# Side-chain swaps in a nanobody against a Bordetella carrier domain

A leucine on one of the target's helices lay at the heart of the site, where the framework, CDR1 and CDR3 of the starting nanobody converged on it. Around it were phenylalanines and acidic side chains. The target was a carrier domain-containing protein from Bordetella genomosp. 5, and the binder was a single antibody domain (VHH) of 119 residues.

Target sequence: MGAPYRGSSAEAVFFVMSDIPTSDAVRHRIAALLEAEFGISAAALLADTAFTEIDSKFDSLALLEVQFLLEAEYKIEFPTMQPGDVLPVNVSELAAIVLERMQAHG

Starting nanobody: QVQLVESGGGLVQAGGSLRLSCAASGIISRIRVMGWYRQAPGKERELVAGIRISGGRTYYADSVKGRFTISRDNAKNTVYLQMNSLKPEDTAVYYCAARLRGEGFYHYWGQGTQVTVSS

Predicted structure:
């Protein structure tokens, strides 16, 4: 949300949301969602610590829940994970997928 | 502290159907996603279907898509796996799993139910 407000000091103008967020904005939002839902460190997530280093129990059900959260947040459809696919290992990789899907649907 | 109990497994001929059930009890209000894994002899356990408790969004592995259906009964806190057009390669122990809010990536497992599909 929020393009810079430009106007006189005598009136309020709300921000106009851009069509596609920056990679950094997406990373921060993902970290906040995962911290709130899983109780894991947003700082570690933002440092791009691998999910398996944050918690060795990271697995396909955990990734599925992450996918569901991001689909709801960004109104996108994640690609179905196939056997042999390289899974996202950290927040930056998730953000790249989100941005790619937003552009494909936009 | 969630307990998961599977039922509905058994022996069935190829082309047949089975319906698995997973009843959840305990602190179920924190469950966010449930899924079915399977493990065939000599193979790794794999996620075959999943469902988000809020909104009912579903997932299927390609090997079962179009044949298996995951569903949920809110009133009974039970998740089902309807398995149609069964094949011998579907033979496995099927495990219910649930993830709870705020417990990292840890999830709870059921004890498993055997499904055997004979040719």
């Amino acid at each position: 949300m929020g393009a810079p407000y430009r106007g006189s000091s005598a009136e309020a103008v709300f921000f106009v949301m851009s069509d596609i967020p920056t990679s950094d904005a997406v990373r921060h939002r993902i970290a906040a969602l995962l911290e709130a839902e899983f109780g894991i460190s947003a700082a570690a997530l933002l440092a791009d610590t691998a999910f398996t280093e944050i918690d060795s129990k990271f697995d396909s059900l955990a990734l599925l829940e992450v996918q569901f959260l991001l689909e709801a947040e960004y109104k996108i459809e994640f690609p179905t994970m196939q056997p042999g696919d390289v899974l996202p290992v950290n927040v930056s990789e998730l953000a790249a997928i989100v941005l790619e899907r937003m552009q494909a649907h936009g | 502290q969630v307990q998961l109990v599977e039922s509905g497994g058994g022996l069935v001929q190829a082309g047949g159907s089975l319906r698995l059930s997973c009843a959840a009890s305990g602190i179920i209000s924190r469950i966010r996603v449930m899924g079915w894994y399977r493990q065939a002899p000599g193979k790794e356990r794999e996620l075959v279907a999943g469902i988000r408790i809020s909104g009912g969004r579903t997932y299927y592995a390609d090997s079962v898509k179009g044949r298996f259906t995951i569903s949920r009964d809110n009133a009974k806190n039970t998740v089902y796996l309807q398995m149609n057009s069964l094949k011998p390669e579907d033979t496995a122990v099927y495990y219910c799993a649930a993830r709870l809010r705020g417990e990292g990536f840890y999830h709870y497992w059921g004890q498993g139910t055997q499904v055997t599909v004979s040719s």

All structures and all effects on binding described here were computed, not measured. Residues are numbered sequentially along each chain, without an antibody numbering scheme. Every swap was made in the binder, and each round was compared with the template, meaning the best design up to that point.

## Round 1: E to Y at position 103

In the starting design, E103 of CDR3 only grazed target F38. Changing it to Y was predicted to be tolerated, with no real gain, and the template stayed the same. The tyrosine merely brushed target F38 and D55, so this position probably lay too far toward the edge for its chemistry to matter much.

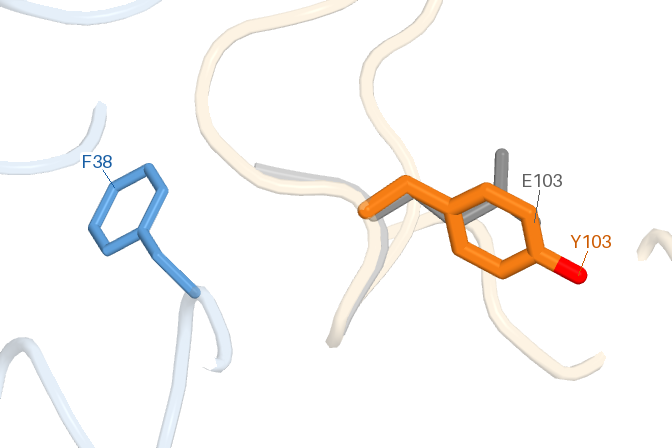
E to Y at position 103 beside target F38, with the old side chain in gray, the new one in orange and the target in blue. Only one of the repeated predictions is pictured each time, with dashes for its possible hydrogen bonds; a bond that most other predictions lack is treated as absent in the text.

## Round 2: V to K at position 33

V33 of CDR1 rested against target L61, E65 and F68. A swap to K was predicted to be severely damaging. The lysine formed a salt bridge with target E65 but left L61 and F68, and binder Y37 lost its hydrogen bond to the backbone of target L61. The new ion pair apparently could not repay the loss of close nonpolar packing.

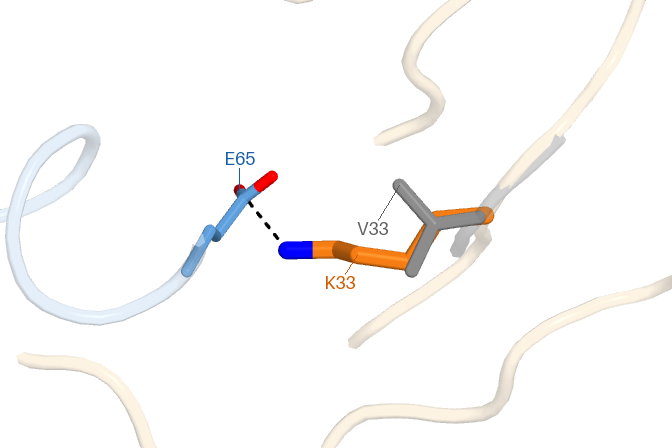
V to K at position 33 with target E65, the old binder laid onto the new pose.

## Round 3: R to Y at position 101, G to F at 104 and F to P at 105

In CDR3, R101 lay against target E37, and G104 made a backbone hydrogen bond with target F38. F105 nestled among target F38, I40, F51, D55, K57, F58 and A62. The three swaps together were predicted to be highly damaging, and no reliable complex emerged. Losing the aromatic ring or the glycine's flexibility could explain this, but the effects could not be separated.

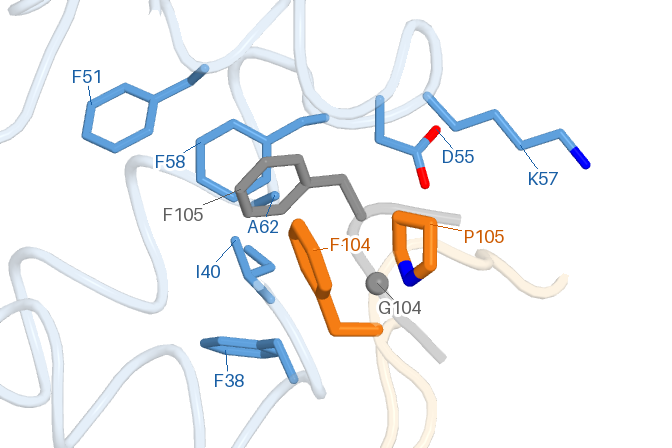
F to P at position 105 and G to F at 104, with target F38, I40, F51, F58 and neighbouring residues.

## Round 4: R to Q at position 52

R52 of CDR2 leaned on the ring of target F68. Replacing it with Q was predicted to be advantageous, and this design became the template. Glutamine kept the F68 contact, while binder R57 now packed against target E71. A shorter, neutral side chain may have eased crowding or repulsion near R57, although the contacts changed too little to settle the reason.

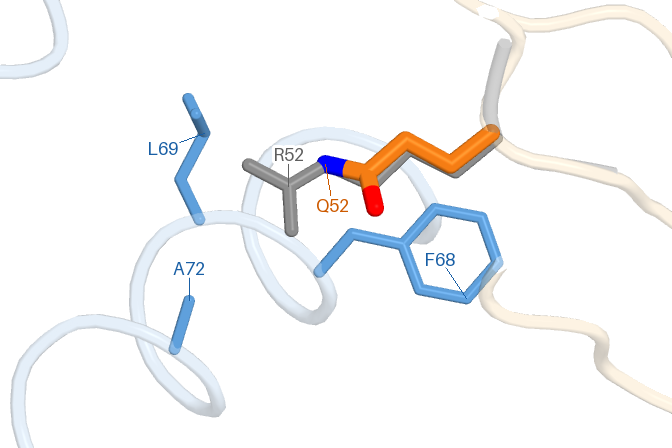
R to Q at position 52, with target F68, L69 and A72.

## Round 5: V to E at position 33

In the new template, V33 touched target L61 and E65. The prediction for E at this position was strongly damaging. Glutamate reached both residues but put its negative charge close to that of E65, and binder Y37 again lost its bond to the target backbone. Repulsion probably contributed, yet lysine had also fared badly, suggesting that this snug spot suited neither charge.

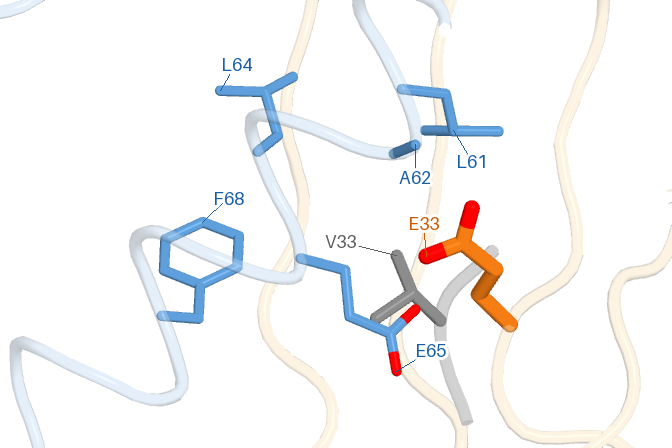
V to E at position 33, with target L61, A62, L64, E65 and F68.

## Round 6: R to F at position 101

R101 formed a salt bridge with target E37 and a hydrogen bond to the backbone of target A36. F was predicted to be tolerated in its place, leaving the template unchanged. The ring lay against E37 without either polar link. Those links may have been worth little because water competes well for charged groups at an interface's rim.

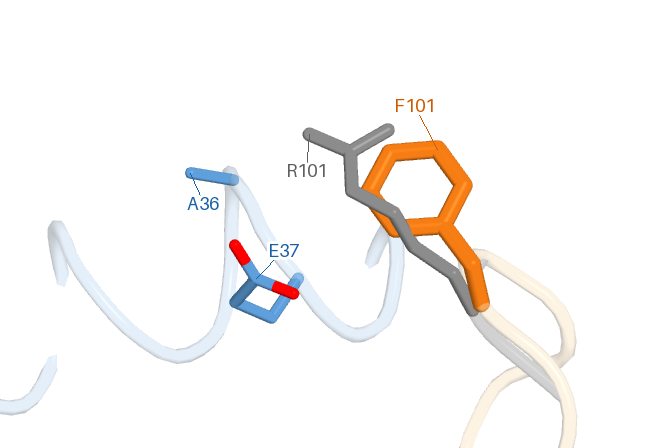
R to F at position 101, with target A36 and E37.

## Round 7: Q to S at position 52, Y to K at 59 and Y to K at 106

Q52 touched target F68, and Y106 of CDR3 touched target K57. Y59 of CDR2 lay on target L64, T80 and M81, with a hydrogen bond to the M81 backbone. The combination was predicted to be tolerated but no better, and was not carried forward.

S52 and K106 kept their predecessors' partners. K59 stayed on target L64 and reached F68, forming a salt bridge with E71 and a hydrogen bond to the F78 backbone. Meanwhile, binder Y37 lost its bond to target D59, and binder R57 its packing on E71. Gains and losses may have cancelled.

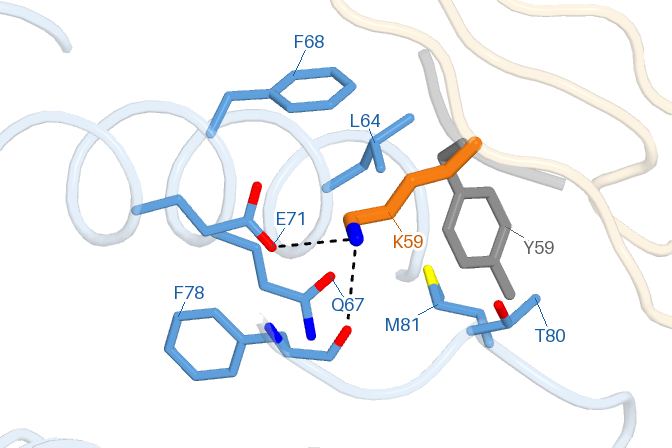
Y to K at position 59, with target L64, Q67, F68, E71, F78, T80 and M81.

## Round 8: V to I at position 33, M to I at 34 and F to Y at 105

V33 sat on target L61 and E65, M34 scarcely reached L61, and F105 filled the hydrophobic pocket around target F38. Though chemically conservative, this set was predicted to be very damaging. I33 added contacts with target L64 and F68, and I34 remained marginal. Y105 lost target F38, F51 and the backbone hydrogen bond to D55. Its hydroxyl may have fitted the pocket poorly, but the other swaps could also have been responsible.

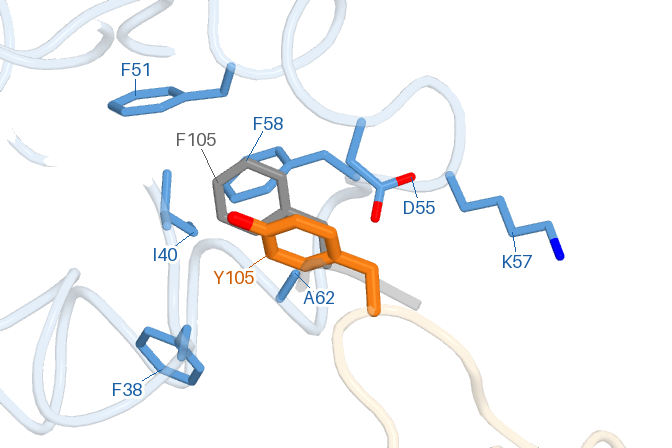
F to Y at position 105, with target F38, I40, F51, F58 and neighbouring residues.

## Round 9: R to K at position 32, Q to V at 52 and R to F at 99

R32 of CDR1 paired with target E37, and Q52 touched target F68. R99 of CDR3 stretched across target F38, L61 and A62 and formed a salt bridge with E65. Heavily damaging was the prediction for these swaps, which yielded no dependable pose. Phenylalanine could not reproduce R99's combination of a flexible stem and a charged tip, a plausible cause that was never tested alone.

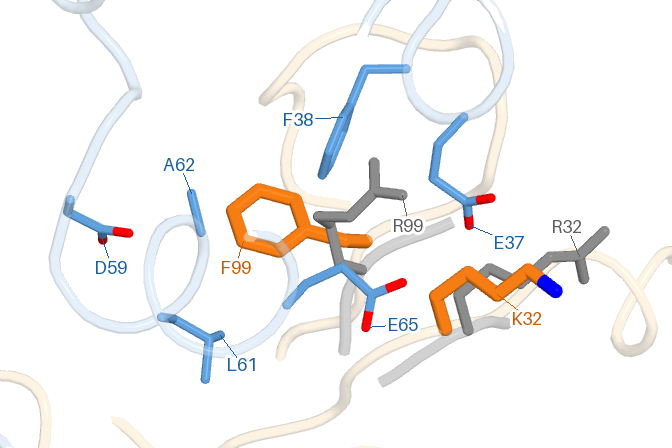
R to F at position 99 and R to K at 32, with target E37, F38, D59, L61, A62 and E65.

## Round 10: G to F at position 104, F to K at 105 and Y to P at 106

G104 bonded to the backbone of target F38, F105 occupied the adjoining pocket, and Y106 rested on target K57. Rewriting this stretch was predicted to be severely damaging, and the binder could not be placed with confidence. As in round 3, the glycine and the aromatic anchor had gone together. A charge in the pocket or a distorted loop could each have been costly.

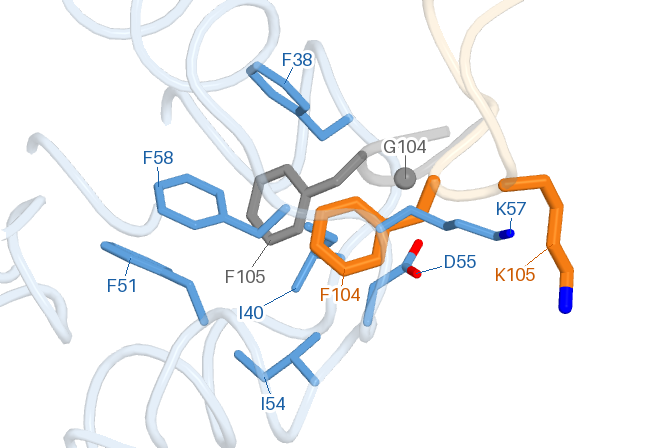
F to K at position 105 and G to F at 104, laid onto the earlier design's pose, with target F38, I40, F51, F58 and neighbouring residues.

## Round 11: R to H at position 32

R32 made a salt bridge with target E37. The swap to H was predicted to be damaging. Histidine instead packed on and hydrogen-bonded to target E65, and binder R101 lost its bond to the backbone of target A36. Shorter and usually uncharged, histidine was probably a weaker partner for this acidic patch.

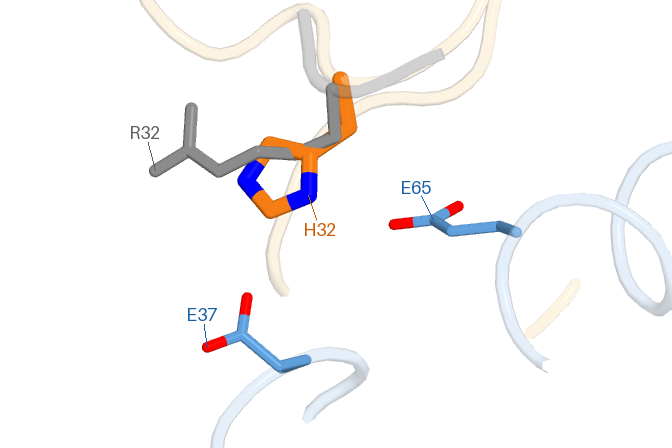
R to H at position 32, with target E37 and E65.

## Round 12: M to V at position 34, Y to K at 59 and L to I at 100

M34 only skimmed target L61, and L100 of CDR3 had no consistent target contact. Y59 lay against target L64, T80 and M81. Together the swaps were predicted to be advantageous, and all three entered the template.

V34 and I100 remained largely outside the interface. K59 again packed on target L64 and F68 and bonded to E71 and the F78 backbone, while binder Y37 let go of target D59. The lysine made the clearest new contacts, but it had brought no net gain with different companions in round 7, so this round alone could not assign the credit.

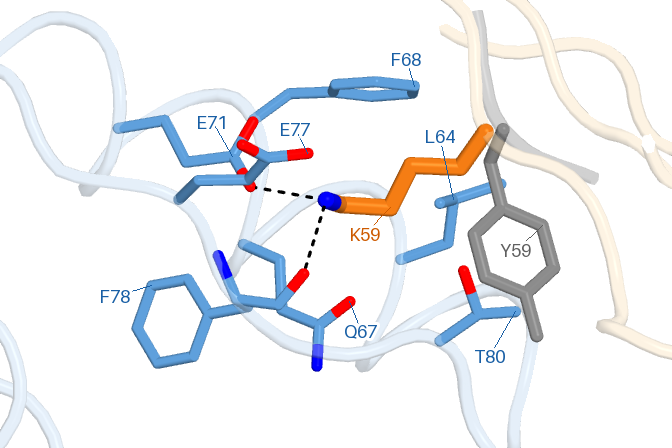
Y to K at position 59, with target L64, Q67, F68, E71, E77, F78 and T80.

## Round 13: H to P at position 107

H107 of CDR3 hydrogen-bonded to target D59 and touched target L61. Proline here was predicted to be advantageous and was carried into the template. It gave up both contacts and settled against target K57, while binder R32 gained packing on target E65. The contacts did not readily explain the gain, but proline restricts the backbone and may have steadied the loop carrying F105.

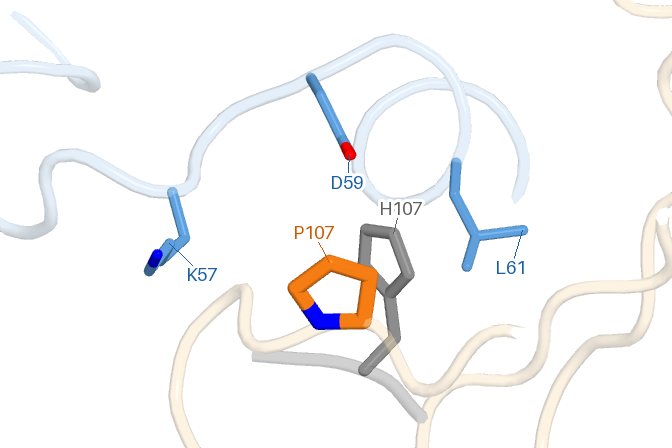
H to P at position 107, with target K57, D59 and L61.

## Round 14: K to Y at position 59

K59 now ran along target L64, Q67 and F68, with its salt bridge to E71. Restoring Y was predicted to be strongly damaging. The tyrosine kept only L64, the pose shifted, and binder Y37 exchanged its hydrogen bonds to target S60 and L61 for one to D59. This single swap showed that lysine mattered in this template, probably because its stem covered nonpolar surface while its tip reached the glutamate.

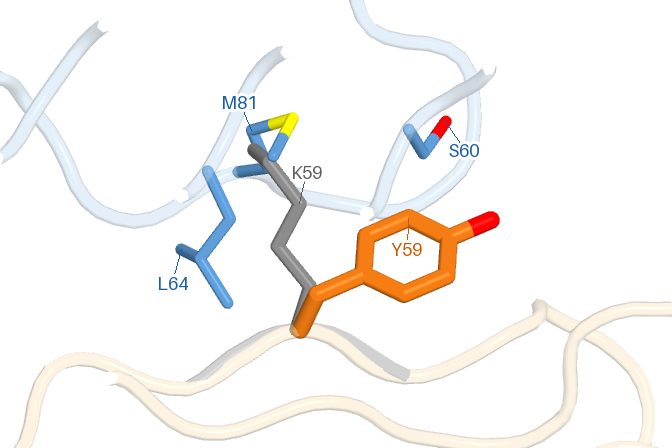
K to Y at position 59 with target S60, L64 and M81, the old binder laid onto the new pose.

## Round 15: G to L at position 102

G102 of CDR3 made a backbone-to-backbone hydrogen bond with target E37. With L, the prediction was essentially unchanged: the swap was tolerated but not adopted. The bond survived and the side chain added no contact, suggesting that this position worked mainly through its backbone.

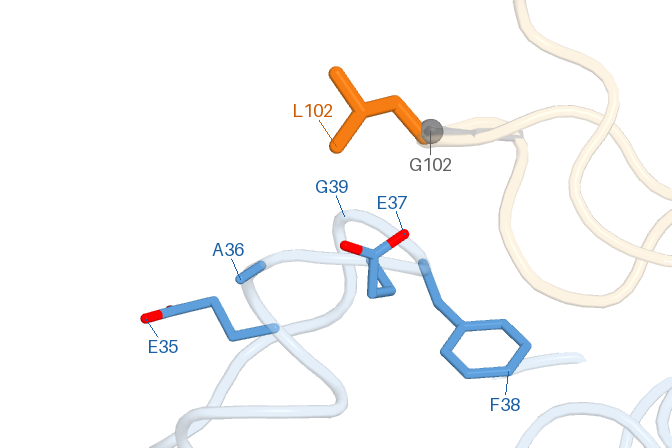
G to L at position 102, with target E35, A36, E37, F38 and G39.

## Round 16: A to L at position 97

A97, at the base of CDR3, lay just within reach of target L61. Enlarging it to L was predicted to be damaging. The leucine did pack on L61, but binder V33 lost target L64 and F68, and binder R32 switched its salt bridge from target E37 to E65. The added bulk seems to have displaced neighbours that already fitted well.

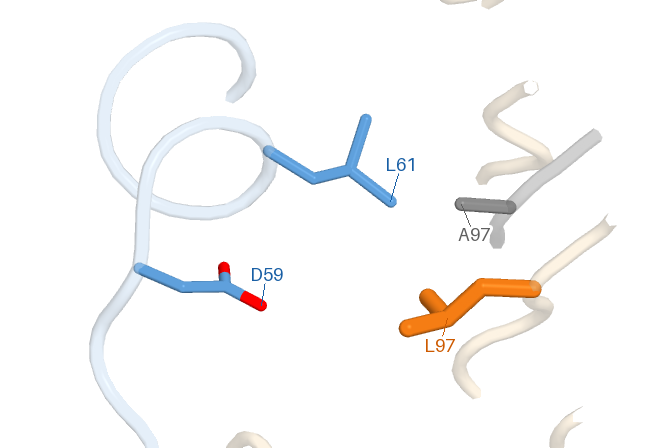
A to L at position 97, with target D59 and L61.

## Round 17: G to V at position 50, I to M at 51 and A to D at 98

In CDR2, G50 grazed target L64 and F68, and I51 grazed F68. A98 of CDR3 was only lightly in touch with target L61. The trio was predicted to be highly damaging. V50 packed on L64 and F68 while binder V33 lost L64, and M51 and D98 stayed marginal. Crowding at position 50 or a poorly accommodated charge at 98 might have been responsible.

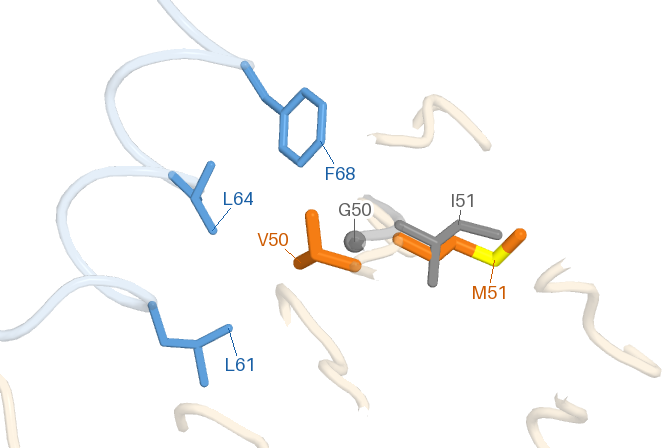
G to V at position 50 and I to M at 51, with target L61, L64 and F68.

## Round 18: G to Y at position 50, R to D at 101 and Y to W at 106

G50 sat close to target L64 and F68, R101 engaged target A36 and E37, and Y106 leaned on target K57. These swaps were predicted to be very damaging. Y50 packed on L64 and F68, both of which binder V33 lost. D101 hardly reached the like-charged E37, and W106 stayed on K57. Crowding at position 50 was again plausible, though the aspartate could also have contributed.

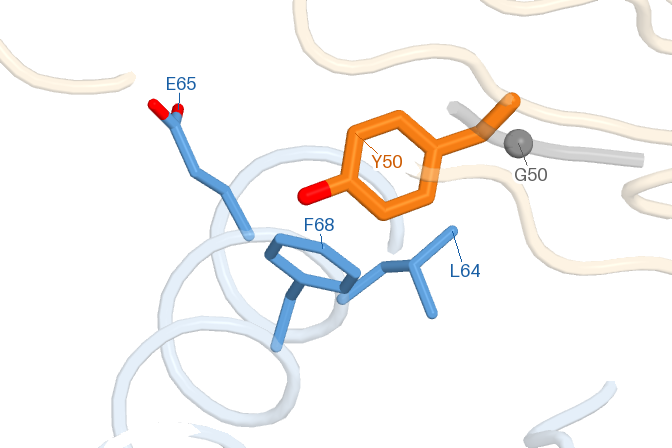
G to Y at position 50, with target L64, E65 and F68.

## The resulting nanobody

The best design was the template from round 13. It carried V34, Q52, K59, I100 and P107, had a confidently modelled interface, and was predicted to bind far better than the starting nanobody.

Final sequence: QVQLVESGGGLVQAGGSLRLSCAASGIISRIRVVGWYRQAPGKERELVAGIQISGGRTKYADSVKGRFTISRDNAKNTVYLQMNSLKPEDTAVYYCAARIRGEGFYPYWGQGTQVTVSS

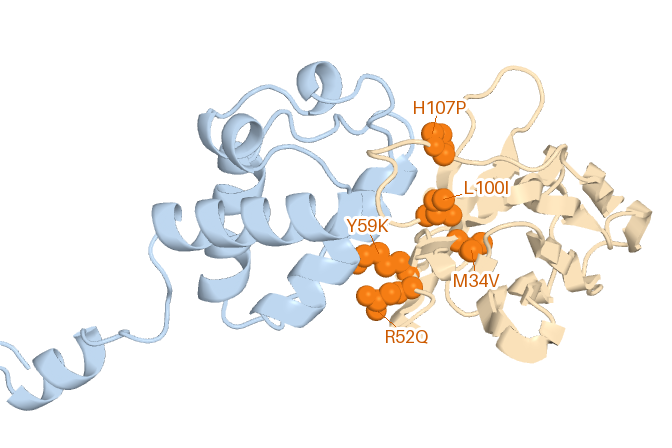
The whole final complex, with the target in pale blue, the binder in pale orange and the side chains that differ from the start as orange spheres.

## What this target wanted from a binder

The predictions favored a close fit over target L61, L64 and F68. Binder position 33 suited a compact nonpolar valine and rejected either charge, while framework Y37 and L47 completed the cover. Small residues were the safer choice at positions 97 and 50, although 50 was only changed alongside other swaps.

In CDR3, they favored keeping F105 in the pocket lined by target F38, I40, F51 and F58, with G104 beside it. Every set that altered these positions was predicted to be very damaging, though neither was tested alone. Proline was preferred at 107, and positions 101 to 103 each accepted a bulky substitute.

Around this core, the favored designs used long, positive side chains: R32 for target E37, R99 for E65 and, with its accompanying swaps, K59 for E71. Neutral glutamine was preferred to arginine at 52. The main things to avoid were charge in the nonpolar centre and added bulk that gained one contact by displacing others.